Substitutions in an antibody Fv against Vibrio TusB/DsrH

The target is the putative sulphur relay protein TusB/DsrH from Vibrio: MLHIIKTQSAIADAMSYVSDNDAILLVEDAVYVSNTEHSGFTHLSKSISQCYVLEADLNARGVVGFVNSNIQVVDFLGWVALTEQYQQSMTWE

The starting Fv, numbered sequentially along each chain: VH: QVELVQSGAEVKKPGESLKISCKGSGYDFGGRFVGWVRQAPGKGLEWMGIISESVSATRYSPSFQGQVTISADKSISTAYLQWSSLKASDTAMYYCARRSPGLNLGALAYWGQGTLVTVSS VL: DIALTQPASVSGSPGQSITISCTGTSSDVLSNYYVSWYQQHPGKAPKLMIYEDKKRPSGVSNRFSGSKSGNTASLTISGLQAEDEADYYCSSTGQFMTDTVFGGGTKLTVL

This is the structural model for those sequences.
């Protein structure tokens, strides 16, 4: 399952449904949670190797330099690749 | 059975243009990526870049940005690698590669046979 | 920004086990990215031997195993055979998932 998370407030609920075979993609305002210092970051830490964050949304917010080094930054093609890898997706907002 | 068939070997002179092809068969094409890999004689593998045939969008390795053009025609399941002006240093084997469905993008399960490009005066 | 370092060559006798290392230049980067291993015989295209650090594709012998600890991935070949003589490449994703980085390759000689 690919979990696409759009908001900071949706992180906790979304992460409660993540299994070991899933991926998490942070988009829109959820990209702020990719910072280790963000209060919501602890929801990601157990699944950090499954976490991705969209570069375009980081750039739009000026926060690309604050992404935790263990979270994989993806461009548009990386998003397409994730949708090919996972047959099902769910959007959280 | 997935197959990638590349165009035949090429012998060219510096300054000439070239377009080589990689045709895929034997799989469903929803969201397909094709990568290109260079191997100079006696050297290792070098990543050149990737294209999504589904959205016709490309990402180049920094070393190859502006040096080659990667394109695709999804109607015939074919990706292309193209030079506008070949150099002697472009002499190499060129491979196309694809992942298996459900594997990560870096798991290149299918490889073409290679196209040898020789550029000499 | 990621580079992968492999030994230039390794050798072993038939029946022995050998290990090929692959180390990332940035600490912790390889620990968070999937590693793949490729075998290449002379004049042939590379063949995927290991993906997602330790998984084997269908048709790859269980004599080939992958592991990863920290910033170092390893390919282990047990029960070494003459046909295992080839070049071996590790790879990882680069800064973006659509990027790929290859190690410099390791020539395996079976004595």
């Amino acid at each position: 399952m690919l979990h696409i998370i759009k908001t900071q407030s949706a992180i906790a609920d979304a992460m409660s449904y993540v299994s070991d075979n899933d991926a998490i993609l942070l988009v829109e305002d959820a990209v702020y949670v990719s910072n280790t210092e963000h209060s919501g970051f602890t929801h990601l830490s157990k699944s950090i190797s499954q976490c991705y964050v969209l570069e375009a949304d980081l750039n739009a917010r000026g926060v690309v330099g604050f992404v935790n080094s263990n979270i994989q930054v993806v461009d548009f093609l990386g998003w397409v690749a994730l949708t090919e890898q996972y047959q099902q997706s769910m959007t959280w907002e | 059975q997935v197959e990638l068939v590349q165009s035949g070997a090429e012998v060219k002179k510096p300054g000439e243009s070239l377009k080589i092809s990689c045709k895929g068969s034997g799989y469903d094409f929803g969201g397909r990526f094709v990568g290109w890999v260079r191997q100079a004689p006696g050297k290792g593998l070098e990543w050149m870049g990737i294209i999504s045939e589904s959205v016709s969008a490309t990402r180049y390795s920094p070393s190859f940005q502006g040096q080659v053009t990667i394109s695709a025609d999804k109607s015939i399941s074919t990706a292309y690698l193209q030079w506008s002006s070949l150099k002697a240093s472009d002499t190499a084997m060129y491979y196309c590669a694809r992942r298996s469905p459900g594997l990560n993008l870096g798991a290149l399960a299918y490889w073409g046979q290679g196209t040898l490009v020789t550029v000499s005066s | 920004d990621i580079a992968l370092t492999q030994p230039a060559s390794v050798s072993g006798s038939p029946g022995q086990s050998i290990t090929i290392s692959c180390t990332g230049t940035s600490s912790d980067v390889l620990s968070n990215y999937y590693v793949s291993w490729y075998q290449q015989h002379p004049g042939k295209a590379p063949k995927l031997m290991i993906y997602e650090d330790k998984k084997r594709p269908s048709g790859v012998s269980n004599r080939f195993s992958g592991s990863k600890s920290g910033n170092t991935a390893s390919l282990t070949i047990s029960g070494l055979q003459a046909e295992d003589e080839a070049d071996y490449y590790c790879s990882s994703t680069g800064q973006f998932m659509t990027d790929t980085v290859f190690g410099g390759g390791t020539k395996l000689t079976v004595l």

Structures and binding changes alike are computed by a model that rates predicted interfaces, not measured.

Round 1. What does heavy R32Y/V55T/L105F do to the starting baseline? Prediction: The variant ranks lower and is dropped. In the baseline, heavy V55 rests against target F76 and V80, while heavy R32 and L105 graze target E84 and A81, respectively. Threonine may be too polar for that hydrophobic patch, but the variant cannot be placed reliably, and the three effects cannot be separated.

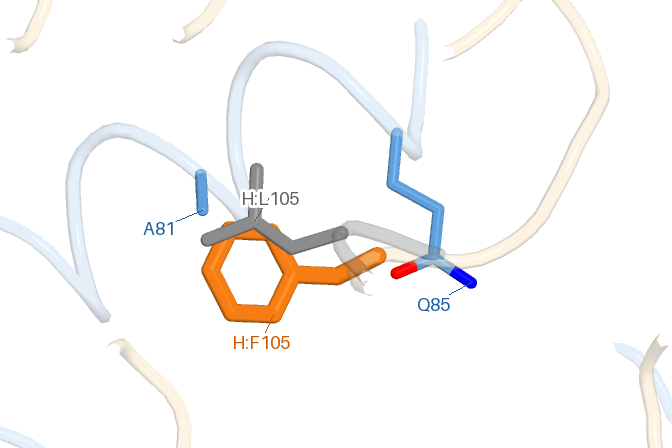
Heavy L105F, laid onto the earlier pose, is shown with the old side chain gray, the new one orange, and target A81 and Q85 blue. Only one of the repeated predictions is pictured each time, with dashes for its possible hydrogen bonds; the text goes by what most predictions agree on, which may be fewer bonds.

Round 2. How does heavy R59Y fare on its own? Prediction: It is inferior by the score, so arginine stays. Heavy R59, in CDR-H2, forms a salt bridge with target D75. The tyrosine variant has no dependable pose, but losing the positive charge opposite an aspartate is a likely cost.

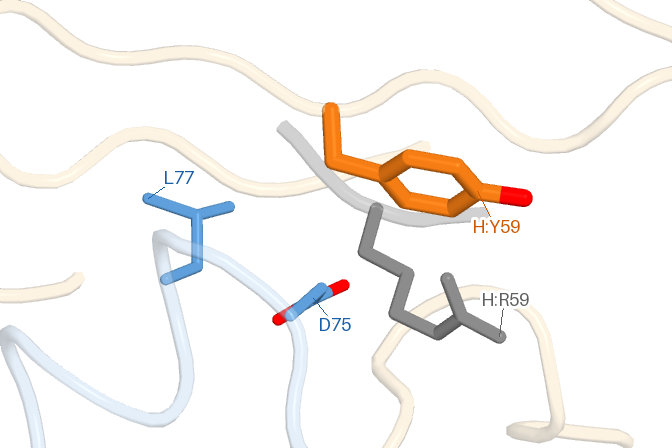
Heavy R59Y is shown with target D75 and L77.

Round 3. What follows from heavy R99Q with light D28N? Prediction: The pair is predicted to destabilize the complex and is not kept. Heavy R99, in CDR-H3, forms a salt bridge with target E84 and a hydrogen bond to the backbone of target A81, whereas light D28 has no steady contact. Neutral glutamine cannot make that bridge, though with two substitutions and an uncertain pose the cause remains open.

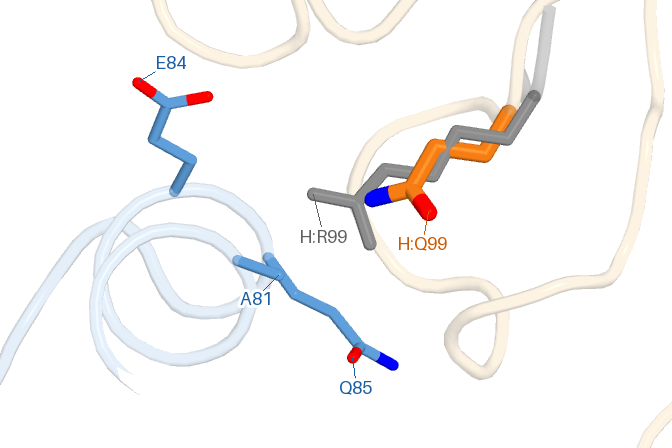
Heavy R99Q is shown with target A81, E84 and Q85.

Round 4. Where does light N32G/Q95R rank? Prediction: It ranks far higher and becomes the baseline. In CDR-L1, light N32 packs against target N70, while the glycine only brushes target I48, S49 and N70. Its neighbours engage instead: light D28 and V29 gain backbone hydrogen bonds to target N70, and light Y33 bonds to the backbone of target S69. In CDR-L3, a glancing contact between light Q95 and target V73 becomes a backbone-to-backbone hydrogen bond, although light F96 loses its packing against target V74. Small, flexible glycine may let its loop settle closer, but either substitution could account for the gain.

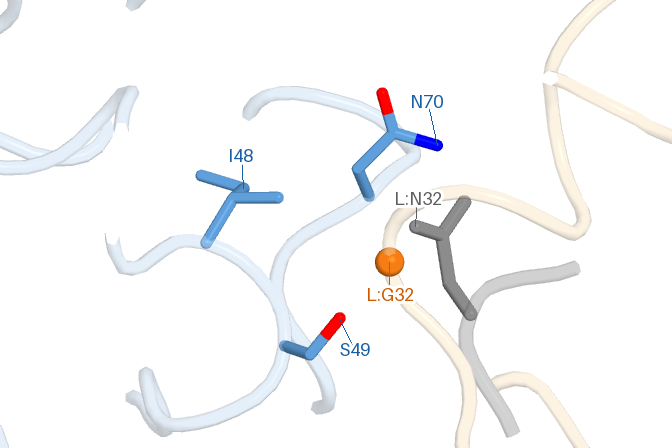
Light N32G is shown with target I48, S49 and N70.

Round 5. What happens with heavy G31S and light T98I? Prediction: The design ranks far lower, leaving the baseline unchanged. Heavy S31 adds a hydrogen bond to target E84 where glycine has no steady contact, and light I98 packs against target L77 as threonine does. However, the bonds from light D28, V29 and Y33 to target N70 and S69 all disappear. Those losses elsewhere plausibly outweigh the local gain.

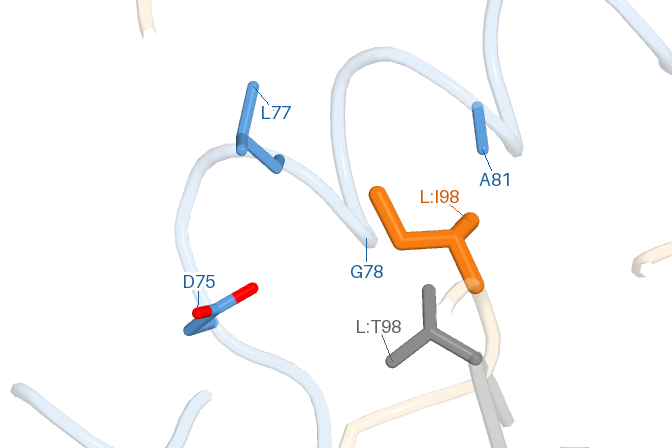
Light T98I is shown with target D75, L77, G78 and A81.

Round 6. What about heavy G31S with light Y33R/T98I? Prediction: This set is superior by the score, and all three substitutions enter the baseline. Light R33 keeps tyrosine's bond to the target S69 backbone and its packing against target Q72, but no longer packs against target N70. Heavy S31 again bonds to target E84, and light I98 now only skims target L77 and its surroundings. Heavy L103 and L105 engage target Q85, and heavy A57 reaches target F76. Meanwhile, heavy R99 loses its salt bridge and hydrogen bond, and light V29 its bond to target N70. Only light Y33R distinguishes this design from round 5, so it makes the difference in this background, perhaps because a flexible arginine lets the Fv seat differently.

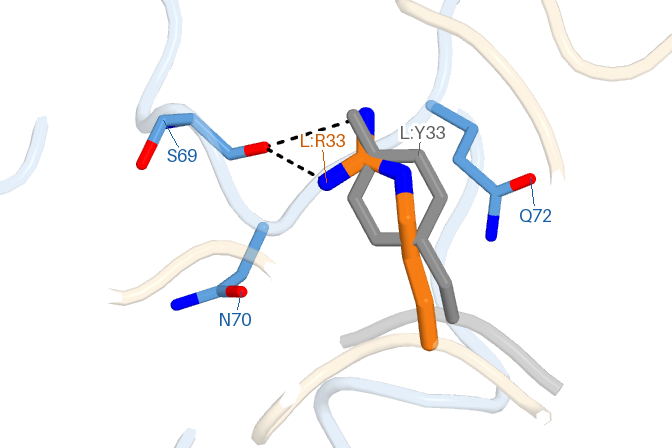
Light Y33R is shown with target S69, N70 and Q72.

Round 7. How does heavy S100D/L103D with light G32M compare? Prediction: It is predicted to destabilize the complex greatly and is discarded. Heavy position 100 loses a faint contact with target Q85, and heavy position 103 loses its backbone bond to that residue. Light G32, whose backbone now bonds to target N70, gives way to a methionine with no steady contact. The bonds from light D28 to target N70 and light T93 to target Q72 also go. Both the new negative charges and the added bulk could contribute.

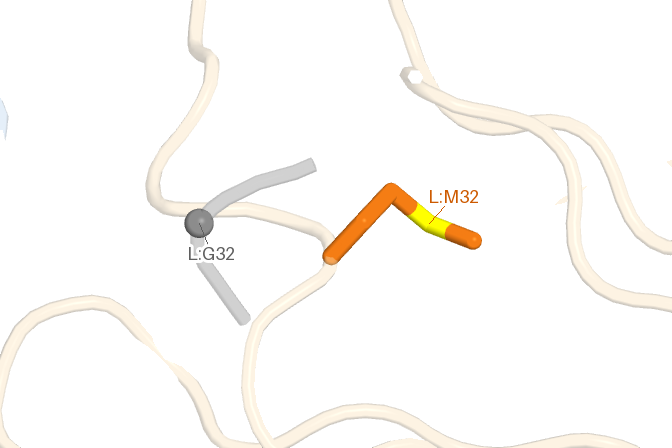
Light G32M is shown with the old binder laid onto the new pose and no target residue close enough to draw.

Round 8. What is the effect of heavy A57P with light F96I? Prediction: The pair is far inferior by the score, and the baseline stands. Heavy A57 lies against target F76 and L77, and light F96 spans target E55, V73 and D75. Proline restricts the backbone and isoleucine lacks a broad ring, so either might spoil the fit, but no reliable pose shows how.

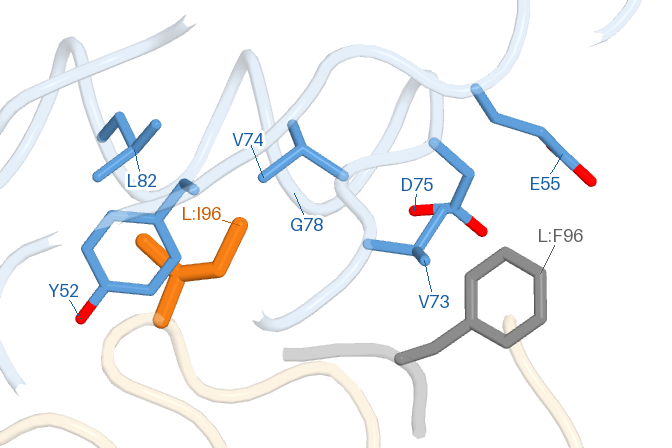
Light F96I, laid onto the earlier pose, is shown with target residues including E55, V73, V74 and D75.

Round 9. How does the complex respond to heavy S52R/G102S with light L30I? Prediction: The variant ranks much lower and is set aside. All three original residues make only glancing contacts: heavy S52 with target L77 and V80, heavy G102 with target Q85, and light L30 with target N70. A long, charged arginine may suit the hydrophobic L77 and V80 poorly, though the pose is too uncertain to assign a cause.

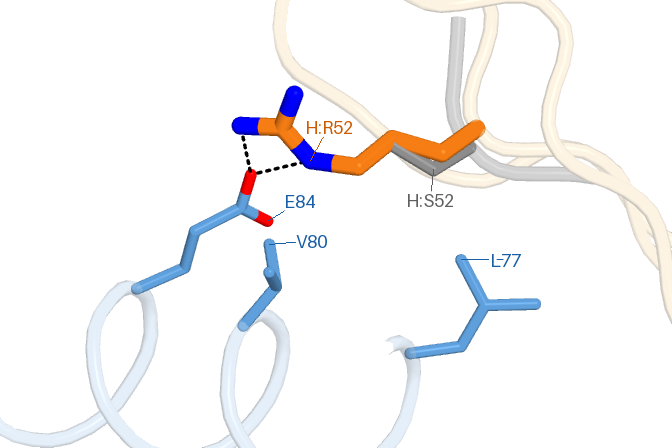
Heavy S52R is shown with target L77, V80 and E84.

Round 10. What does heavy A57P do alone? Prediction: It is predicted to destabilize the complex strongly, so alanine remains. Proline keeps the contact with target L77 but loses target F76. Farther away, heavy L103 and L105 lose their hold on target Q85, and light D28 its bond to target N70. Heavy R99 regains its salt bridge and hydrogen bond, and light S31 bonds to target N70, without making up the difference. Such scattered changes suggest that proline shifts how the whole Fv sits.

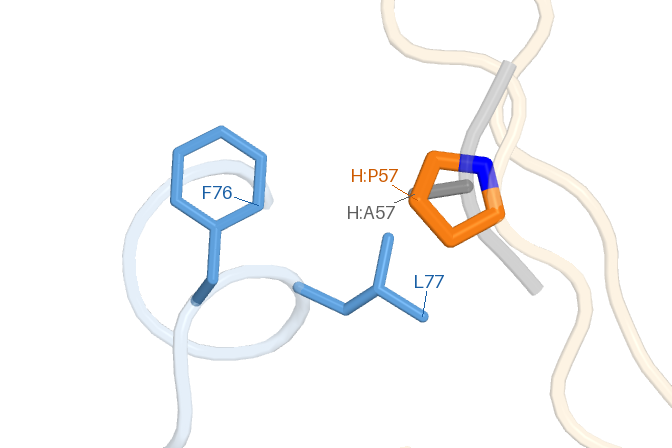
Heavy A57P is shown with target F76 and L77.

Round 11. Where does heavy L105T with light S31G/F96V land? Prediction: It ranks far below the baseline, which is retained. Heavy L105 packs against target A81, L82 and Q85, whereas threonine just reaches Q85. Light V96 keeps target D75 but loses the ring's packing against target E55 and V73. Light position 31 grazes target N70 either way. Shrinking two hydrophobic side chains probably leaves the surface less well covered, though their shares are unknown.

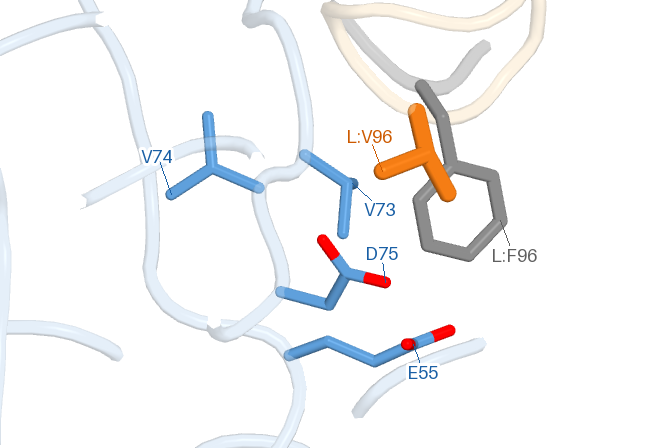
Light F96V is shown with target E55, V73, V74 and D75.

Round 12. How does light G32M fare by itself? Prediction: By the score it is far inferior, and glycine stays. As in round 7, methionine finds no steady partner, and light positions 28 and 32 both lose their backbone bonds to target N70. Heavy A57 and L105 also stop packing against target F76 and Q85, respectively. Together with round 4, this suggests that CDR-L1 fits best without a side chain here.

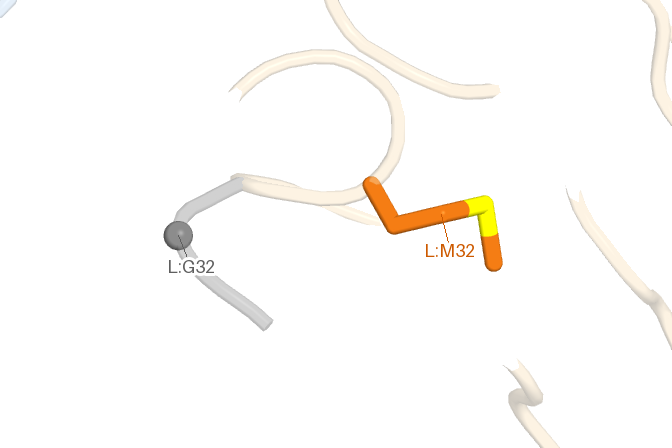
Light G32M appears with the old binder overlaid on the new pose and no target residue within drawing range.

Round 13. What comes of heavy L105G with light L30Y? Prediction: A large destabilization is predicted, so neither is carried forward. Glycine gives up all of leucine's packing against target A81, L82 and Q85, and light Y30 loses a faint contact with target N70. Light D28 loses its bond to target N70, and light R33 its packing against target Q72. New hydrogen bonds from heavy N104 to target Q85 and light S31 to target N70 apparently cannot compensate.

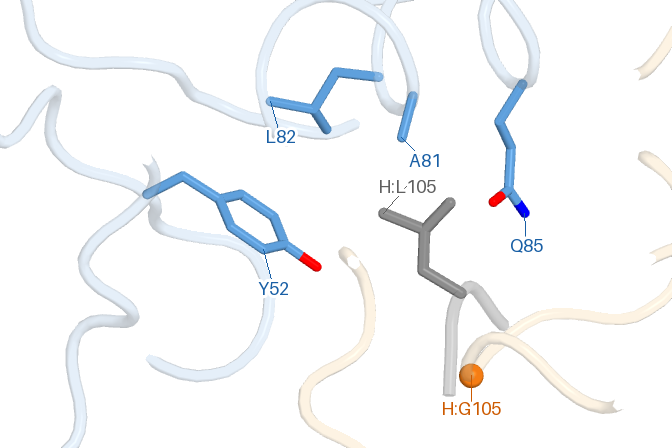
Heavy L105G is shown with target Y52, A81, L82 and Q85.

Round 14. What does heavy S52L with light F96W/M97Y do? Prediction: The design ranks about level with the baseline, which is kept. Heavy L52 packs against target L77 and V80, which serine only skims. Light W96 preserves phenylalanine's contacts and adds a hydrogen bond to target E55. Light Y97 keeps methionine's backbone bond to target V73 and packing against target Y52 and L82, trading target V74 and G78 for Q72 and a bond to Q85. Heavy R99 regains its salt bridge, but heavy V55 and A57 lose target F76, and heavy V55 also loses target V80. Gains and losses seem to cancel.

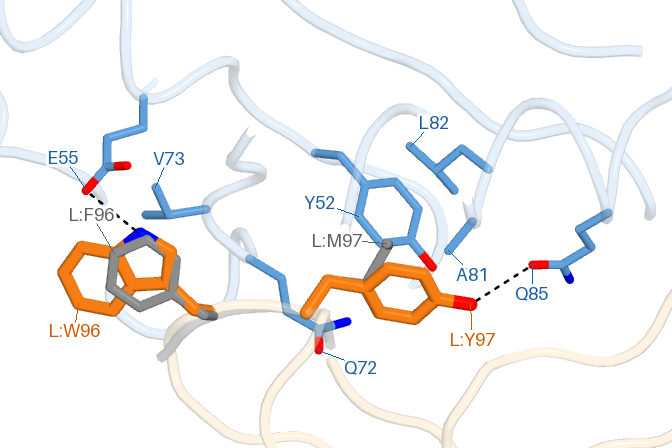
Light F96W/M97Y is shown with target residues including Y52, E55, Q72, V73 and Q85.

Round 15. How does light T93S compare? Prediction: It is predicted to stabilize the complex and becomes the baseline. At this CDR-L3 position, serine hydrogen-bonds to target Q72 just as threonine does, and light S31 gains a bond to target N70. Removing a methyl group while keeping the hydroxyl may give the neighbouring CDR-L1 room to adjust.

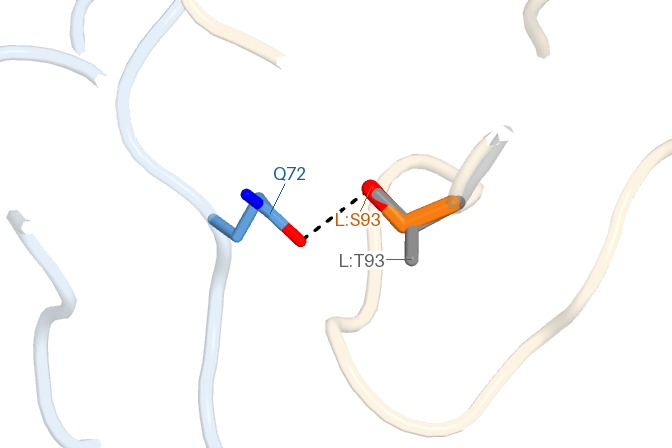
Light T93S is shown with target Q72.

The best design carries heavy G31S and light N32G/Y33R/T93S/Q95R/T98I, ranks far higher than the start, and has a confidently predicted interface: VH: QVELVQSGAEVKKPGESLKISCKGSGYDFGSRFVGWVRQAPGKGLEWMGIISESVSATRYSPSFQGQVTISADKSISTAYLQWSSLKASDTAMYYCARRSPGLNLGALAYWGQGTLVTVSS VL: DIALTQPASVSGSPGQSITISCTGTSSDVLSGRYVSWYQQHPGKAPKLMIYEDKKRPSGVSNRFSGSKSGNTASLTISGLQAEDEADYYCSSSGRFMIDTVFGGGTKLTVL

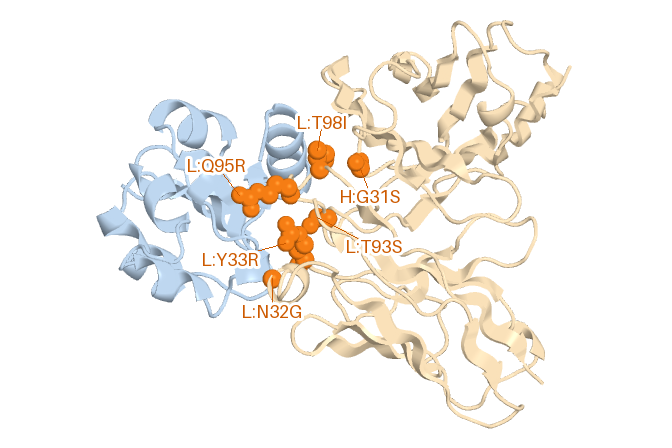
The final complex is shown with the target pale blue, the binder pale orange, and side chains that differ from the start as orange spheres.

Along the target helix from F76 to Q85, the predictions favor hydrophobic packing with polar partners at the edges. Aromatic heavy F33 covers target L77, V80 and A81, compact heavy V55 and A57 meet target F76, and a full-sized leucine at heavy 105 reaches target A81, L82 and Q85. Positive heavy R59 pairs with target D75, while the heavy S31 hydroxyl and heavy L103 backbone bond to target E84 and Q85, respectively.

Around target S69 to V74, the predictions favor a close backbone fit: glycine at light 32, arginine at light 33 in this background, and a small hydroxyl side chain at light 93. Light R95 and M97 pair with the backbone of target V73, and the higher-ranking designs keep an aromatic ring at light 96 and a large hydrophobic residue at light 97.

The predictions disfavor proline at heavy 57, tyrosine at heavy 59 and methionine at light 32, each tested alone. Shrinking heavy 105 or light 96 also looks costly, though that is seen only in combinations. An added hydrogen bond or salt bridge is not expected to help when it comes at the price of loosening CDR-L1 from target N70 or stripping packing from the helix.